# Swapping antibody residues against a cupin protein

The target is a cupin domain-containing protein from Candidatus Shapirobacteria, possibly a single domain of it: MKLLHLAQIPAEGVAHQPEIKKQVLIKNGEIPQLTGFSQAVFKPGQACEEHRHPTMYEVYFLLEGEATLFISGREVKAAKNDCVVIEPGEPHRAVNNSRQDFIWIYFGVATD

The starting binder is an antibody Fv: VH: EVQLVESGGGLIQPGGSLRLSCAASGFTFSLKSMSWVRQAPGKGLEWVSVISRFGITSYADSVKGRFTISRDNSKNTLYLQMSSLRAEDTAVYYCARGKRMRFAYWGQGTMVTVSS VL: DIQMTQSPFTLSASVGDRVTITCRASQSIDGFLNWYQQKPGKAPKLLIYASSRLQSGVPSRFSGSESGTDFTLTISSLQPEDFATYYCQQSNSETWTFGQGTKVEIK

Structure prediction before any mutation:
């Protein structure tokens, strides 16, 4: 059993976009197939670059605010309590097009 | 016992085509990602391509558009179709079984030589 | 592509030495970092995955660590069977990349 307190987790930069801050609750490799489990905060105007993972799902759950995602060329807006699943191989990026922070929890699951 | 056995290597002229095969046994092939990794003589390792369990692929920039990775789950076989071959494609080609984005199992390799 | 820069390229050491090999990623890779050992004429062998986790069957003298974009493989007491070439490899991006390799030779 593990109990983790988010308030005690130091913030660090997100891969590819270090100005976007995250707190890693579960590191890659700690749980089989789970490639991480983190909370991240996007300030207005912050965006991450498009990427795709042939061997991983990504799951995002919105805690606060609104995210704009582009998934395989389709615009998707996600707000508080929405869950977005990125299937393996889907190109995706996100941006905060709103005037307030958005906050999400996200994790990856290896396909094998 | 996990086994990966590559075949199909040989001598080919520049511009030619060649298909590599990797016969897999000792595990449930359909549940694993598979990769090709190459090593030119005396040089380091270079990842070539991956195919996921769902058939989703990615390629190194150096081979994109010329190489096609594929799999036949009914035959437990991974393939690499190579075309427009160049001298810099000369290498030992390894088949590797992926697991959680790492390669714990490798074949012994098959040599591809591209020269005039 | 994420570039992986290893140092040193070649290292001379004696049995019993502590050996440290460094790999630097050109950007953050979120701990998606593996270490491999390769002996001449053989396929590579996985040593470390997820930057610091020891692969099953690998001796405990091997360890991995990370600090930002810097990754380290350490052999605490070099054994005769450890003379080989070592590669780091990232799997964070769509394309996966290896470092150039570090050859560990007998002093």
């Amino acid at each position: 059993m593990k109990l983790l307190h988010l308030a005690q987790i130091p913030a660090e930069g997100v891969a590819h976009q270090p100005e976007i801050k995250k707190q890693v609750l579960i590191k890659n490799g700690e749980i089989p197939q789970l490639t991480g489990f983190s909370q991240a905060v996007f300030k207005p105007g912050q965006a991450c670059e498009e990427h795709r993972h042939p061997t991983m799902y990504e799951v995002y759950f919105l805690l606060e605010g609104e995210a704009t995602l582009f998934i395989s060329g389709r615009e998707v807006k996600a707000a508080k309590n929405d869950c977005v699943v990125i299937e393996p191989g889907e190109p995706h990026r996100a941006v905060n097009n709103s005037r307030q922070d958005f906050i999400w929890i996200y994790f990856g699951v290896a396909t094998d | 016992e996990v086994q990966l056995v590559e075949s199909g290597g040989g001598l080919i002229q520049p511009g030619g085509s060649l298909r590599l095969s990797c016969a897999a046994s000792g595990f449930t092939f359909s549940l694993k990602s598979m990769s090709w990794v190459r090593q030119a003589p005396g040089k380091g390792l270079e990842w070539v391509s991956v195919i996921s369990r769902f058939g989703i692929t990615s390629y190194a920039d150096s081979v994109k558009g010329r190489f096609t990775i594929s799999r036949d789950n009914s035959k437990n076989t991974l393939y690499l179709q190579m075309s427009s071959l160049r001298a810099e494609d000369t290498a030992v080609y390894y088949c590797a079984r992926g697991k959680r984005m790492r390669f714990a199992y490798w074949g012994q390799g098959t040599m591809v030589t591209v020269s005039s | 592509d994420i570039q992986m820069t290893q140092s040193p390229f070649t290292l001379s050491a004696s049995v019993g030495d502590r050996v440290t090999i460094t790999c630097r990623a050109s950007q953050s890779i979120d701990g998606f970092l593996n270490w491999y050992q390769q002996k001449p004429g053989k396929a590579p062998k996985l040593l470390i995955y997820a930057s610091s986790r020891l692969q099953s069957g690998v001796p405990s003298r091997f360890s991995g660590s990370e600090s930002g974009t810097d990754f380290t493989l350490t052999i605490s007491s070099l054994q005769p069977e450890d003379f080989a070439t070592y590669y780091c490899q990232q799997s964070n991006s769509e394309t996966w990349t290896f470092g150039q390799g570090t050859k560990v030779e007998i002093k």

The site includes the target's C-terminal Ala110–Asp112 and its Arg52–Tyr57 stretch, faced mainly by heavy-chain loops. Light-chain loops reach target Ala15, His16, Lys22, Asn28, Gly29 and Arg52. Numbering runs sequentially along each chain, not by an antibody scheme.

All structures and binding effects here are computed, not measured. Each step alters the template, meaning the best design so far, and is compared with it.

## Step 1: light-chain Phe32Asn/Ala50Leu

Problem: Phe32 packs against target Asn28, Thr35 and Met56, and Ala50 against Asn28. What happens if the ring goes and the alanine grows?

Solution: The modelled interface deteriorates, so the template stays. Asn32 hydrogen-bonds to target Asn28 and Leu50 packs against it, but light-chain Gly31 loses its backbone bond there. The small amide probably cannot replace the ring's broad packing, though leucine may also contribute.

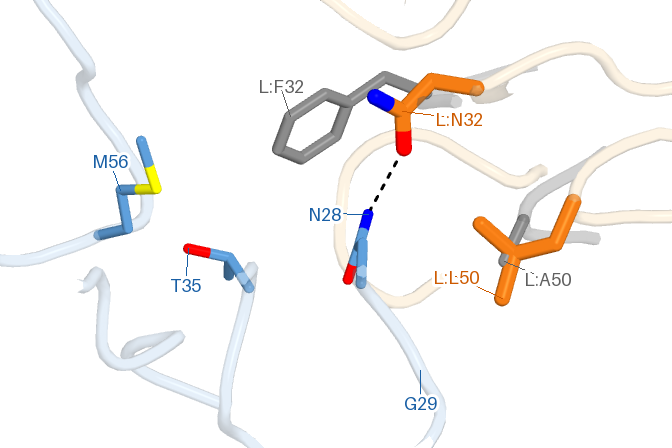
Light-chain Phe32Asn/Ala50Leu with target Asn28, Gly29, Thr35 and Met56, showing old side chains in gray, new ones in orange and target residues in blue. Each close-up shows one of several predicted models, with close polar atoms joined by dashes; the discussion ignores those that don't recur across predictions.

## Step 2: heavy-chain Ser33Asp/Ser58His

Problem: Ser33 hydrogen-bonds to target Asp112 through side chain and backbone, while Ser58 grazes target Arg52 and Pro54. How do an acid and a histidine fare?

Solution: The pair is predicted to impair binding and is dropped. Asp33 bonds to target Thr111 but brings negative charge beside Asp112. His58 bonds to target Arg52, which loses its salt bridge with light-chain Glu94. Either the repulsion or the lost bridge could outweigh the new bonds.

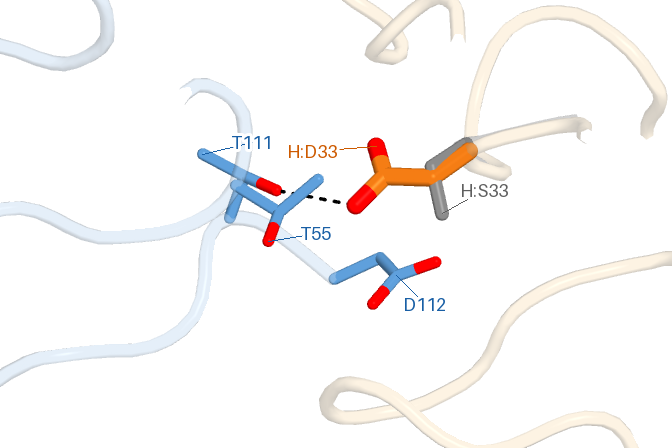
Heavy-chain Ser33Asp with target Thr55, Thr111 and Asp112.

## Step 3: heavy-chain Leu31Glu

Problem: Leu31, in CDR-H1, only brushes target Asp112. Does a negative charge here matter?

Solution: Predicted binding is essentially unchanged, and leucine stays. Glu31 is just as peripheral, probably too far out for much repulsion.

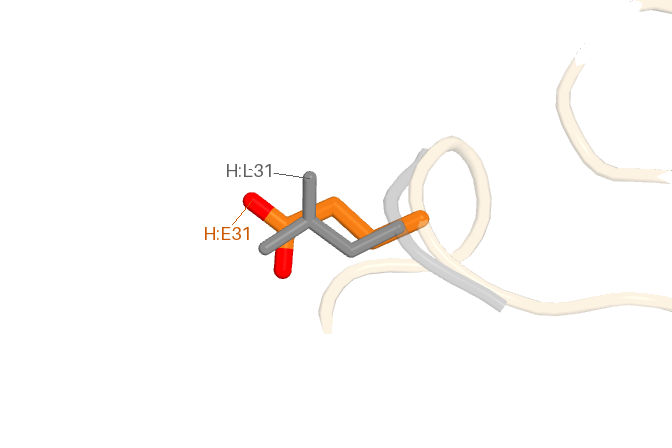
Heavy-chain Leu31Glu, with no target residue near enough to draw.

## Step 4: heavy-chain Ser52Arg/light-chain Ala50Met

Problem: Ser52 lies at the fringe of target Pro54 and Thr55, and Ala50 rests on target Asn28. What do longer side chains do?

Solution: They are predicted to diminish binding sharply and are discarded. No reliable pose emerges, so contacts cannot explain the result. Crowding at either position is plausible.

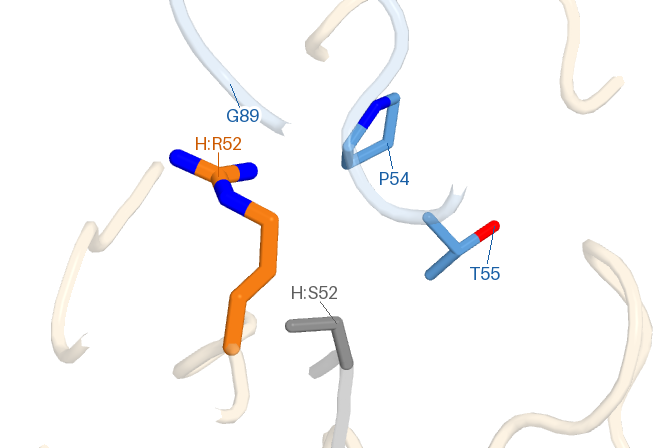
Heavy-chain Ser52Arg with target Pro54, Thr55 and Gly89.

## Step 5: heavy-chain Lys32Tyr/Ser58Ala

Problem: Lys32 skims target Asp112, and Ser58 skims target Arg52 and Pro54. What follows from trading a charge for a ring and removing a hydroxyl?

Solution: The modelled interface improves, and both swaps enter the template. Neither new residue makes appreciable contact, but heavy-chain Arg100 gains a backbone bond to target Asp112, while light-chain Phe32 leaves target Met56. The benefit may be indirect, through loop positioning, and cannot be assigned to either swap.

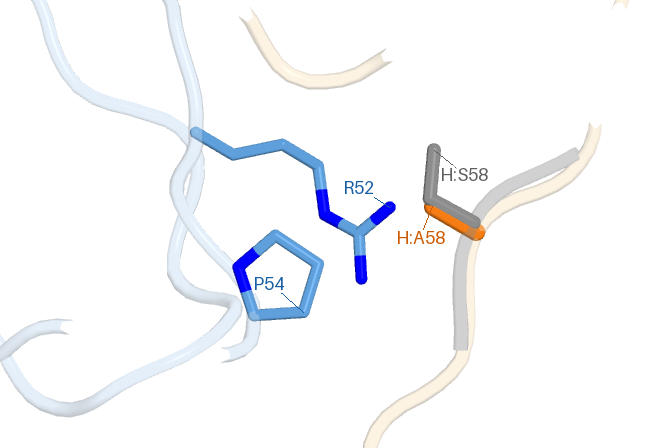
Heavy-chain Ser58Ala with target Arg52 and Pro54.

## Step 6: heavy-chain Phe54Gly/light-chain Ser28Ile

Problem: Phe54 packs against target Tyr57 and Thr111, and Ser28 against target Ala15. What results from removing one side chain and enlarging the other?

Solution: The modelled interface holds about level, and neither swap is kept. Gly54 makes no stable contact, while Ile28 covers target Gly13 as well as Ala15. Either the ring matters little or the added packing offsets its loss.

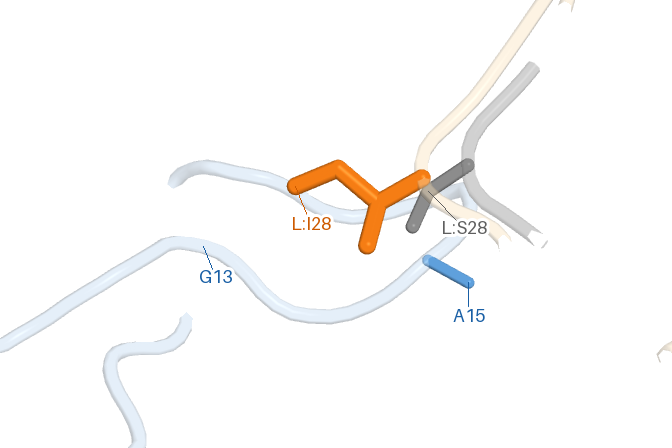
Light-chain Ser28Ile with target Gly13 and Ala15.

## Step 7: heavy-chain Thr57Glu

Problem: The backbone of Thr57 hydrogen-bonds to target Arg52. What does an acidic side chain change?

Solution: Little changes in predicted binding, so threonine remains. Glu57 keeps the bond without forming a salt bridge, suggesting that this position works through its backbone.

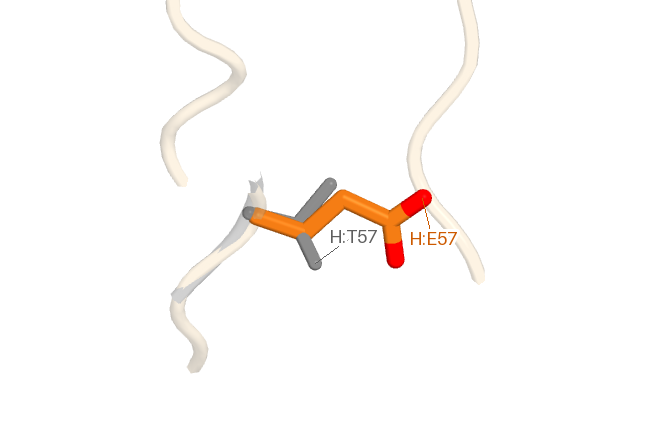
Heavy-chain Thr57Glu, with no target residue within drawing range.

## Step 8: heavy-chain Ser52Asp/Gly98Tyr

Problem: Ser52 hardly meets target Pro54 and Thr55, and Gly98 hardly meets target Asp112. How do an acid and a ring fit?

Solution: The modelled interface deteriorates severely, and the template stands. Asp52 packs on target Pro54 and Tyr98 on Thr55, but heavy-chain Arg100 and Met101 both leave target Ala110. Tyrosine may displace CDR-H3, or aspartate may pay for shedding water without a charged partner.

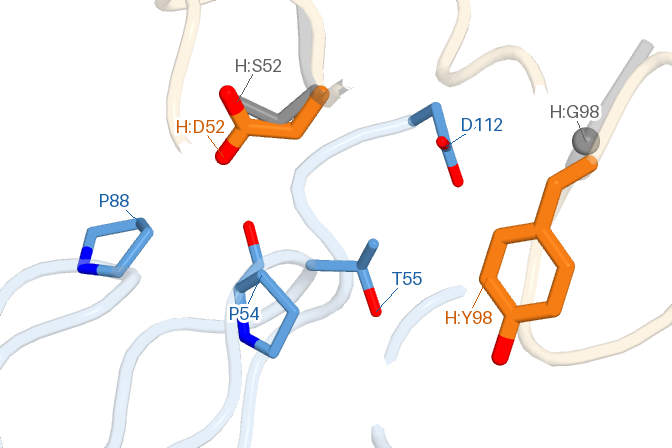
Heavy-chain Ser52Asp/Gly98Tyr with target Pro54, Thr55, Pro88 and Asp112.

## Step 9: heavy-chain Lys99Ser

Problem: Lys99, in CDR-H3, has only glancing contact with target Asp112. How does a short, neutral residue compare?

Solution: Serine is predicted to boost binding and joins the template. It packs against target Thr55 and Asp112 and hydrogen-bonds to the Asp112 backbone. Heavy-chain Tyr32 now packs on Asp112, and heavy-chain Arg100 trades target Gln33, Ala110 and Asp112 for a bond to His53. A compact hydroxyl apparently fits where lysine's charge found no steady pairing.

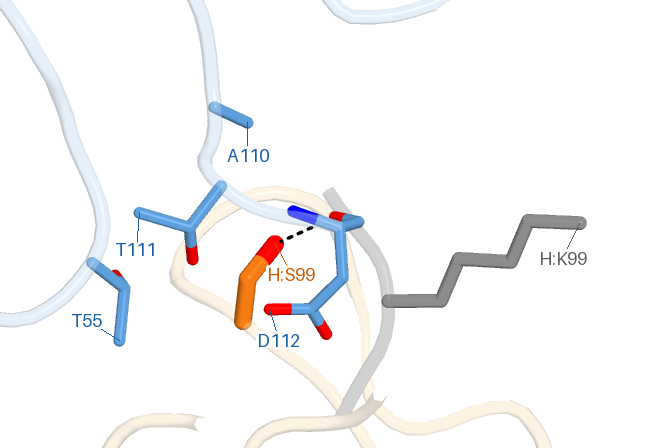
Heavy-chain Lys99Ser with target Thr55, Ala110, Thr111 and Asp112, the old binder overlaid on the new pose.

## Step 10: heavy-chain Arg53Gln/light-chain Ala50Ser

Problem: Arg53 packs on target Thr111 and bonds to its backbone, while Ala50 touches target Asn28. What do neutral polar replacements do?

Solution: Predicted binding stays about the same, and the template is retained. Gln53 largely lets go of target Thr111, whereas Ser50 and the light-chain Asp30 backbone gain bonds to target Asn28. Loss and gain may cancel.

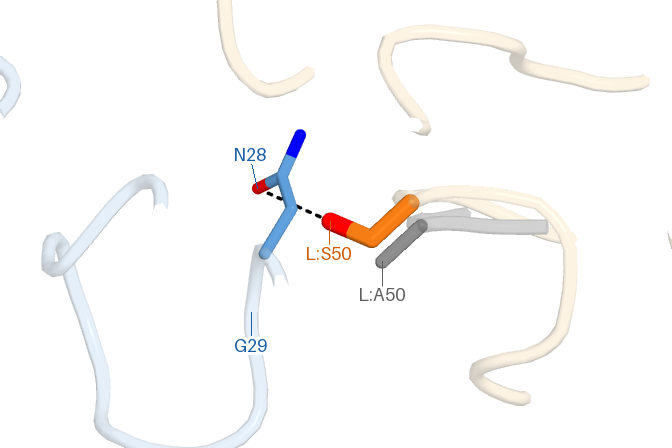
Light-chain Ala50Ser with target Asn28 and Gly29.

## Step 11: heavy-chain Phe54His/light-chain Glu94Ile

Problem: Phe54 now lies against target Tyr57, Pro88 and Thr111, and Glu94 forms a salt bridge with target Arg52. How do a polar ring and a hydrophobic branch perform?

Solution: These swaps are predicted to diminish binding and are set aside. His54 keeps only target Thr111, and Ile94 packs on target Arg52 and Pro54 without pairing charges. Heavy-chain Arg100 also loses its bond to target His53. Since step 6 tolerates losing the ring, the broken salt bridge is the likelier cause, though it is not isolated.

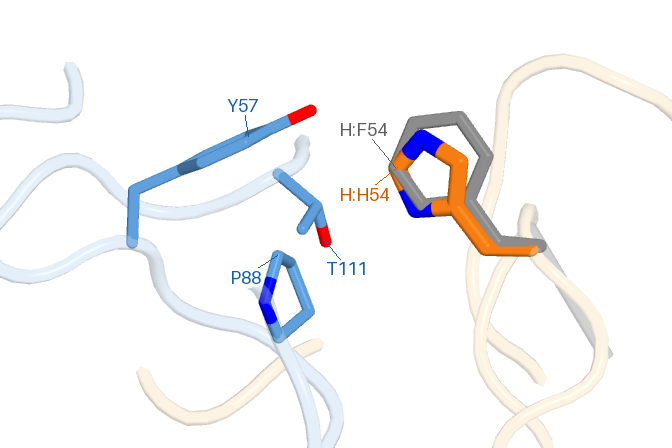
Heavy-chain Phe54His with target Tyr57, Pro88 and Thr111.

## Step 12: heavy-chain Ser33Asn/light-chain Gly31Ile

Problem: Ser33 hydrogen-bonds to target Asp112, and the Gly31 backbone to target Asn28. What happens when both grow?

Solution: The combination is predicted to impair binding greatly and is not carried forward. Without a dependable pose, the cause is uncertain. Asparagine may spoil serine's bonding geometry, or isoleucine may strain a loop shaped around glycine.

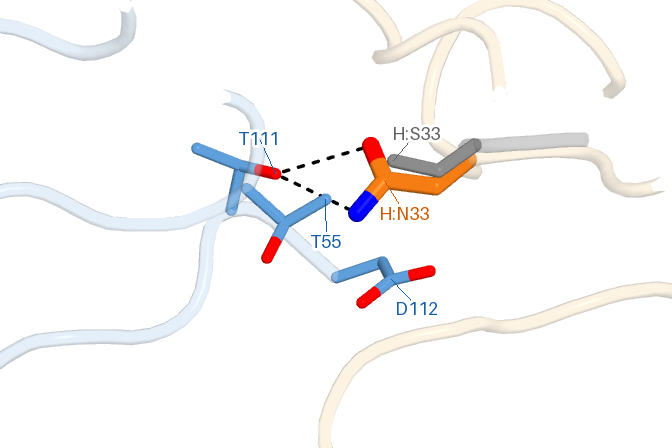
Heavy-chain Ser33Asn with target Thr55, Thr111 and Asp112.

## Step 13: heavy-chain Leu31Lys

Problem: Leu31 still only brushes target Asp112. Does a positive charge behave differently from a negative one?

Solution: The modelled interface is about as good as before, so leucine remains. Lys31 merely skirts target Thr111 and Asp112. Indifference to either charge suggests a position outside the working interface.

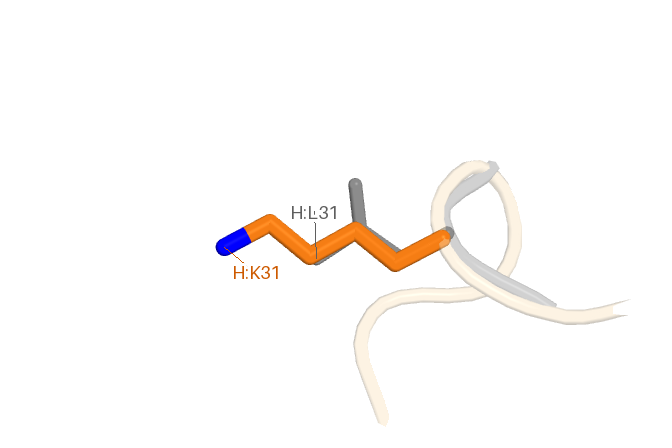
Heavy-chain Leu31Lys, with no target residue close enough to show.

## Step 14: heavy-chain Met101Leu/light-chain Ser28Met

Problem: Met101 packs on target Ala110, and Ser28 on target Ala15. What do these nonpolar replacements bring?

Solution: Together they are predicted to improve binding, and the template takes both. Leu101 reaches target Gln33 as well as Ala110, Met28 keeps Ala15, and heavy-chain Ser52 settles against target Pro54. Leucine's branch may fit more snugly and methionine may cover more surface, but their shares are unknown.

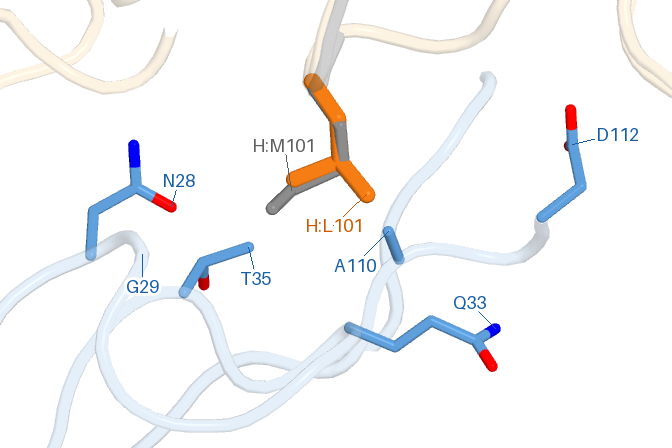
Heavy-chain Met101Leu with target Asn28, Gly29, Gln33, Thr35, Ala110 and Asp112.

## Step 15: heavy-chain Ser33Phe/Phe54Val

Problem: Ser33 bonds to target Asp112, and Phe54 covers target Tyr57, Pro88 and Thr111. What comes of adding a ring at one position and removing it at the other?

Solution: Predicted binding falls steeply, leaving the template in place and no trustworthy pose to inspect. Ser33Phe is the stronger suspect, since it replaces a bonding hydroxyl with bulk and position 54 has tolerated glycine. Still, every swap of Ser33 comes with another change.

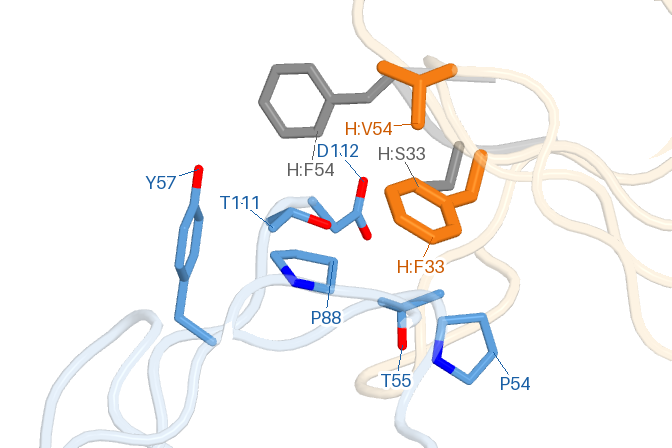
Heavy-chain Ser33Phe/Phe54Val with target Pro54, Thr55, Tyr57, Pro88, Thr111 and Asp112.

## Step 16: light-chain Arg53His

Problem: Arg53, in CDR-L2, packs on target Gly29 and bonds to its backbone. How does histidine compare?

Solution: The swap makes no clear difference to predicted binding, and arginine stays. His53 retains the packing without the bond, which therefore seems to contribute little.

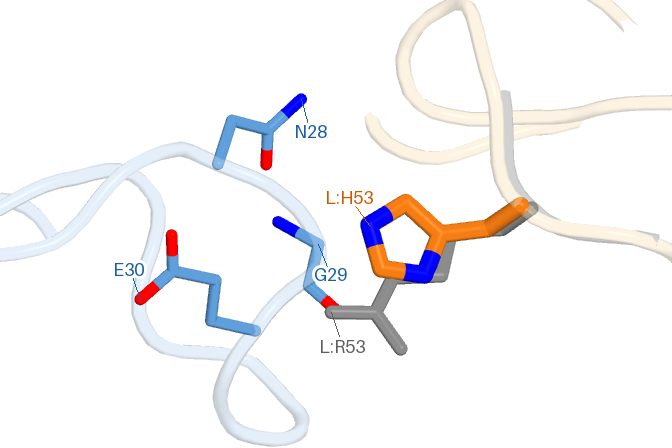
Light-chain Arg53His with target Asn28, Gly29 and Glu30.

## What this target wants

The best design carries heavy-chain Lys32Tyr/Ser58Ala/Lys99Ser/Met101Leu and light-chain Ser28Met. Its interface is confidently modelled, and it is predicted to bind far better than the start.

Final sequence: VH: EVQLVESGGGLIQPGGSLRLSCAASGFTFSLYSMSWVRQAPGKGLEWVSVISRFGITAYADSVKGRFTISRDNSKNTLYLQMSSLRAEDTAVYYCARGSRLRFAYWGQGTMVTVSS VL: DIQMTQSPFTLSASVGDRVTITCRASQMIDGFLNWYQQKPGKAPKLLIYASSRLQSGVPSRFSGSESGTDFTLTISSLQPEDFATYYCQQSNSETWTFGQGTKVEIK

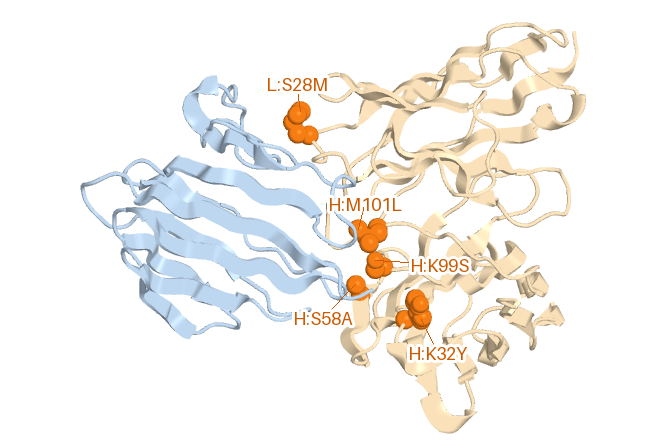
The final complex, with the target pale blue, the binder pale orange and side chains differing from the start as orange spheres.

The predictions favor small hydroxyl side chains at heavy-chain 33 and 99, hydrogen-bonding to target Asp112, and an acid at light-chain 94, paired with target Arg52. Packing comes from light-chain Phe32 on target Asn28 and Thr35, heavy-chain Leu101 on target Gln33 and Ala110, and light-chain Met28 on target Ala15. Heavy-chain Tyr32 and Ala58 are favored as a pair. The light-chain Asp30 salt bridge to target Lys22 persists but is untested.

Heavy-chain 31 and 57 and light-chain 53 appear tolerant. On the evidence of paired swaps, the predictions disfavor larger or charged residues at heavy-chain 33 and 52, and bulk at heavy-chain 98 or light-chain 31 and 50. They also argue against breaking the salt bridge to target Arg52, even in exchange for new contacts.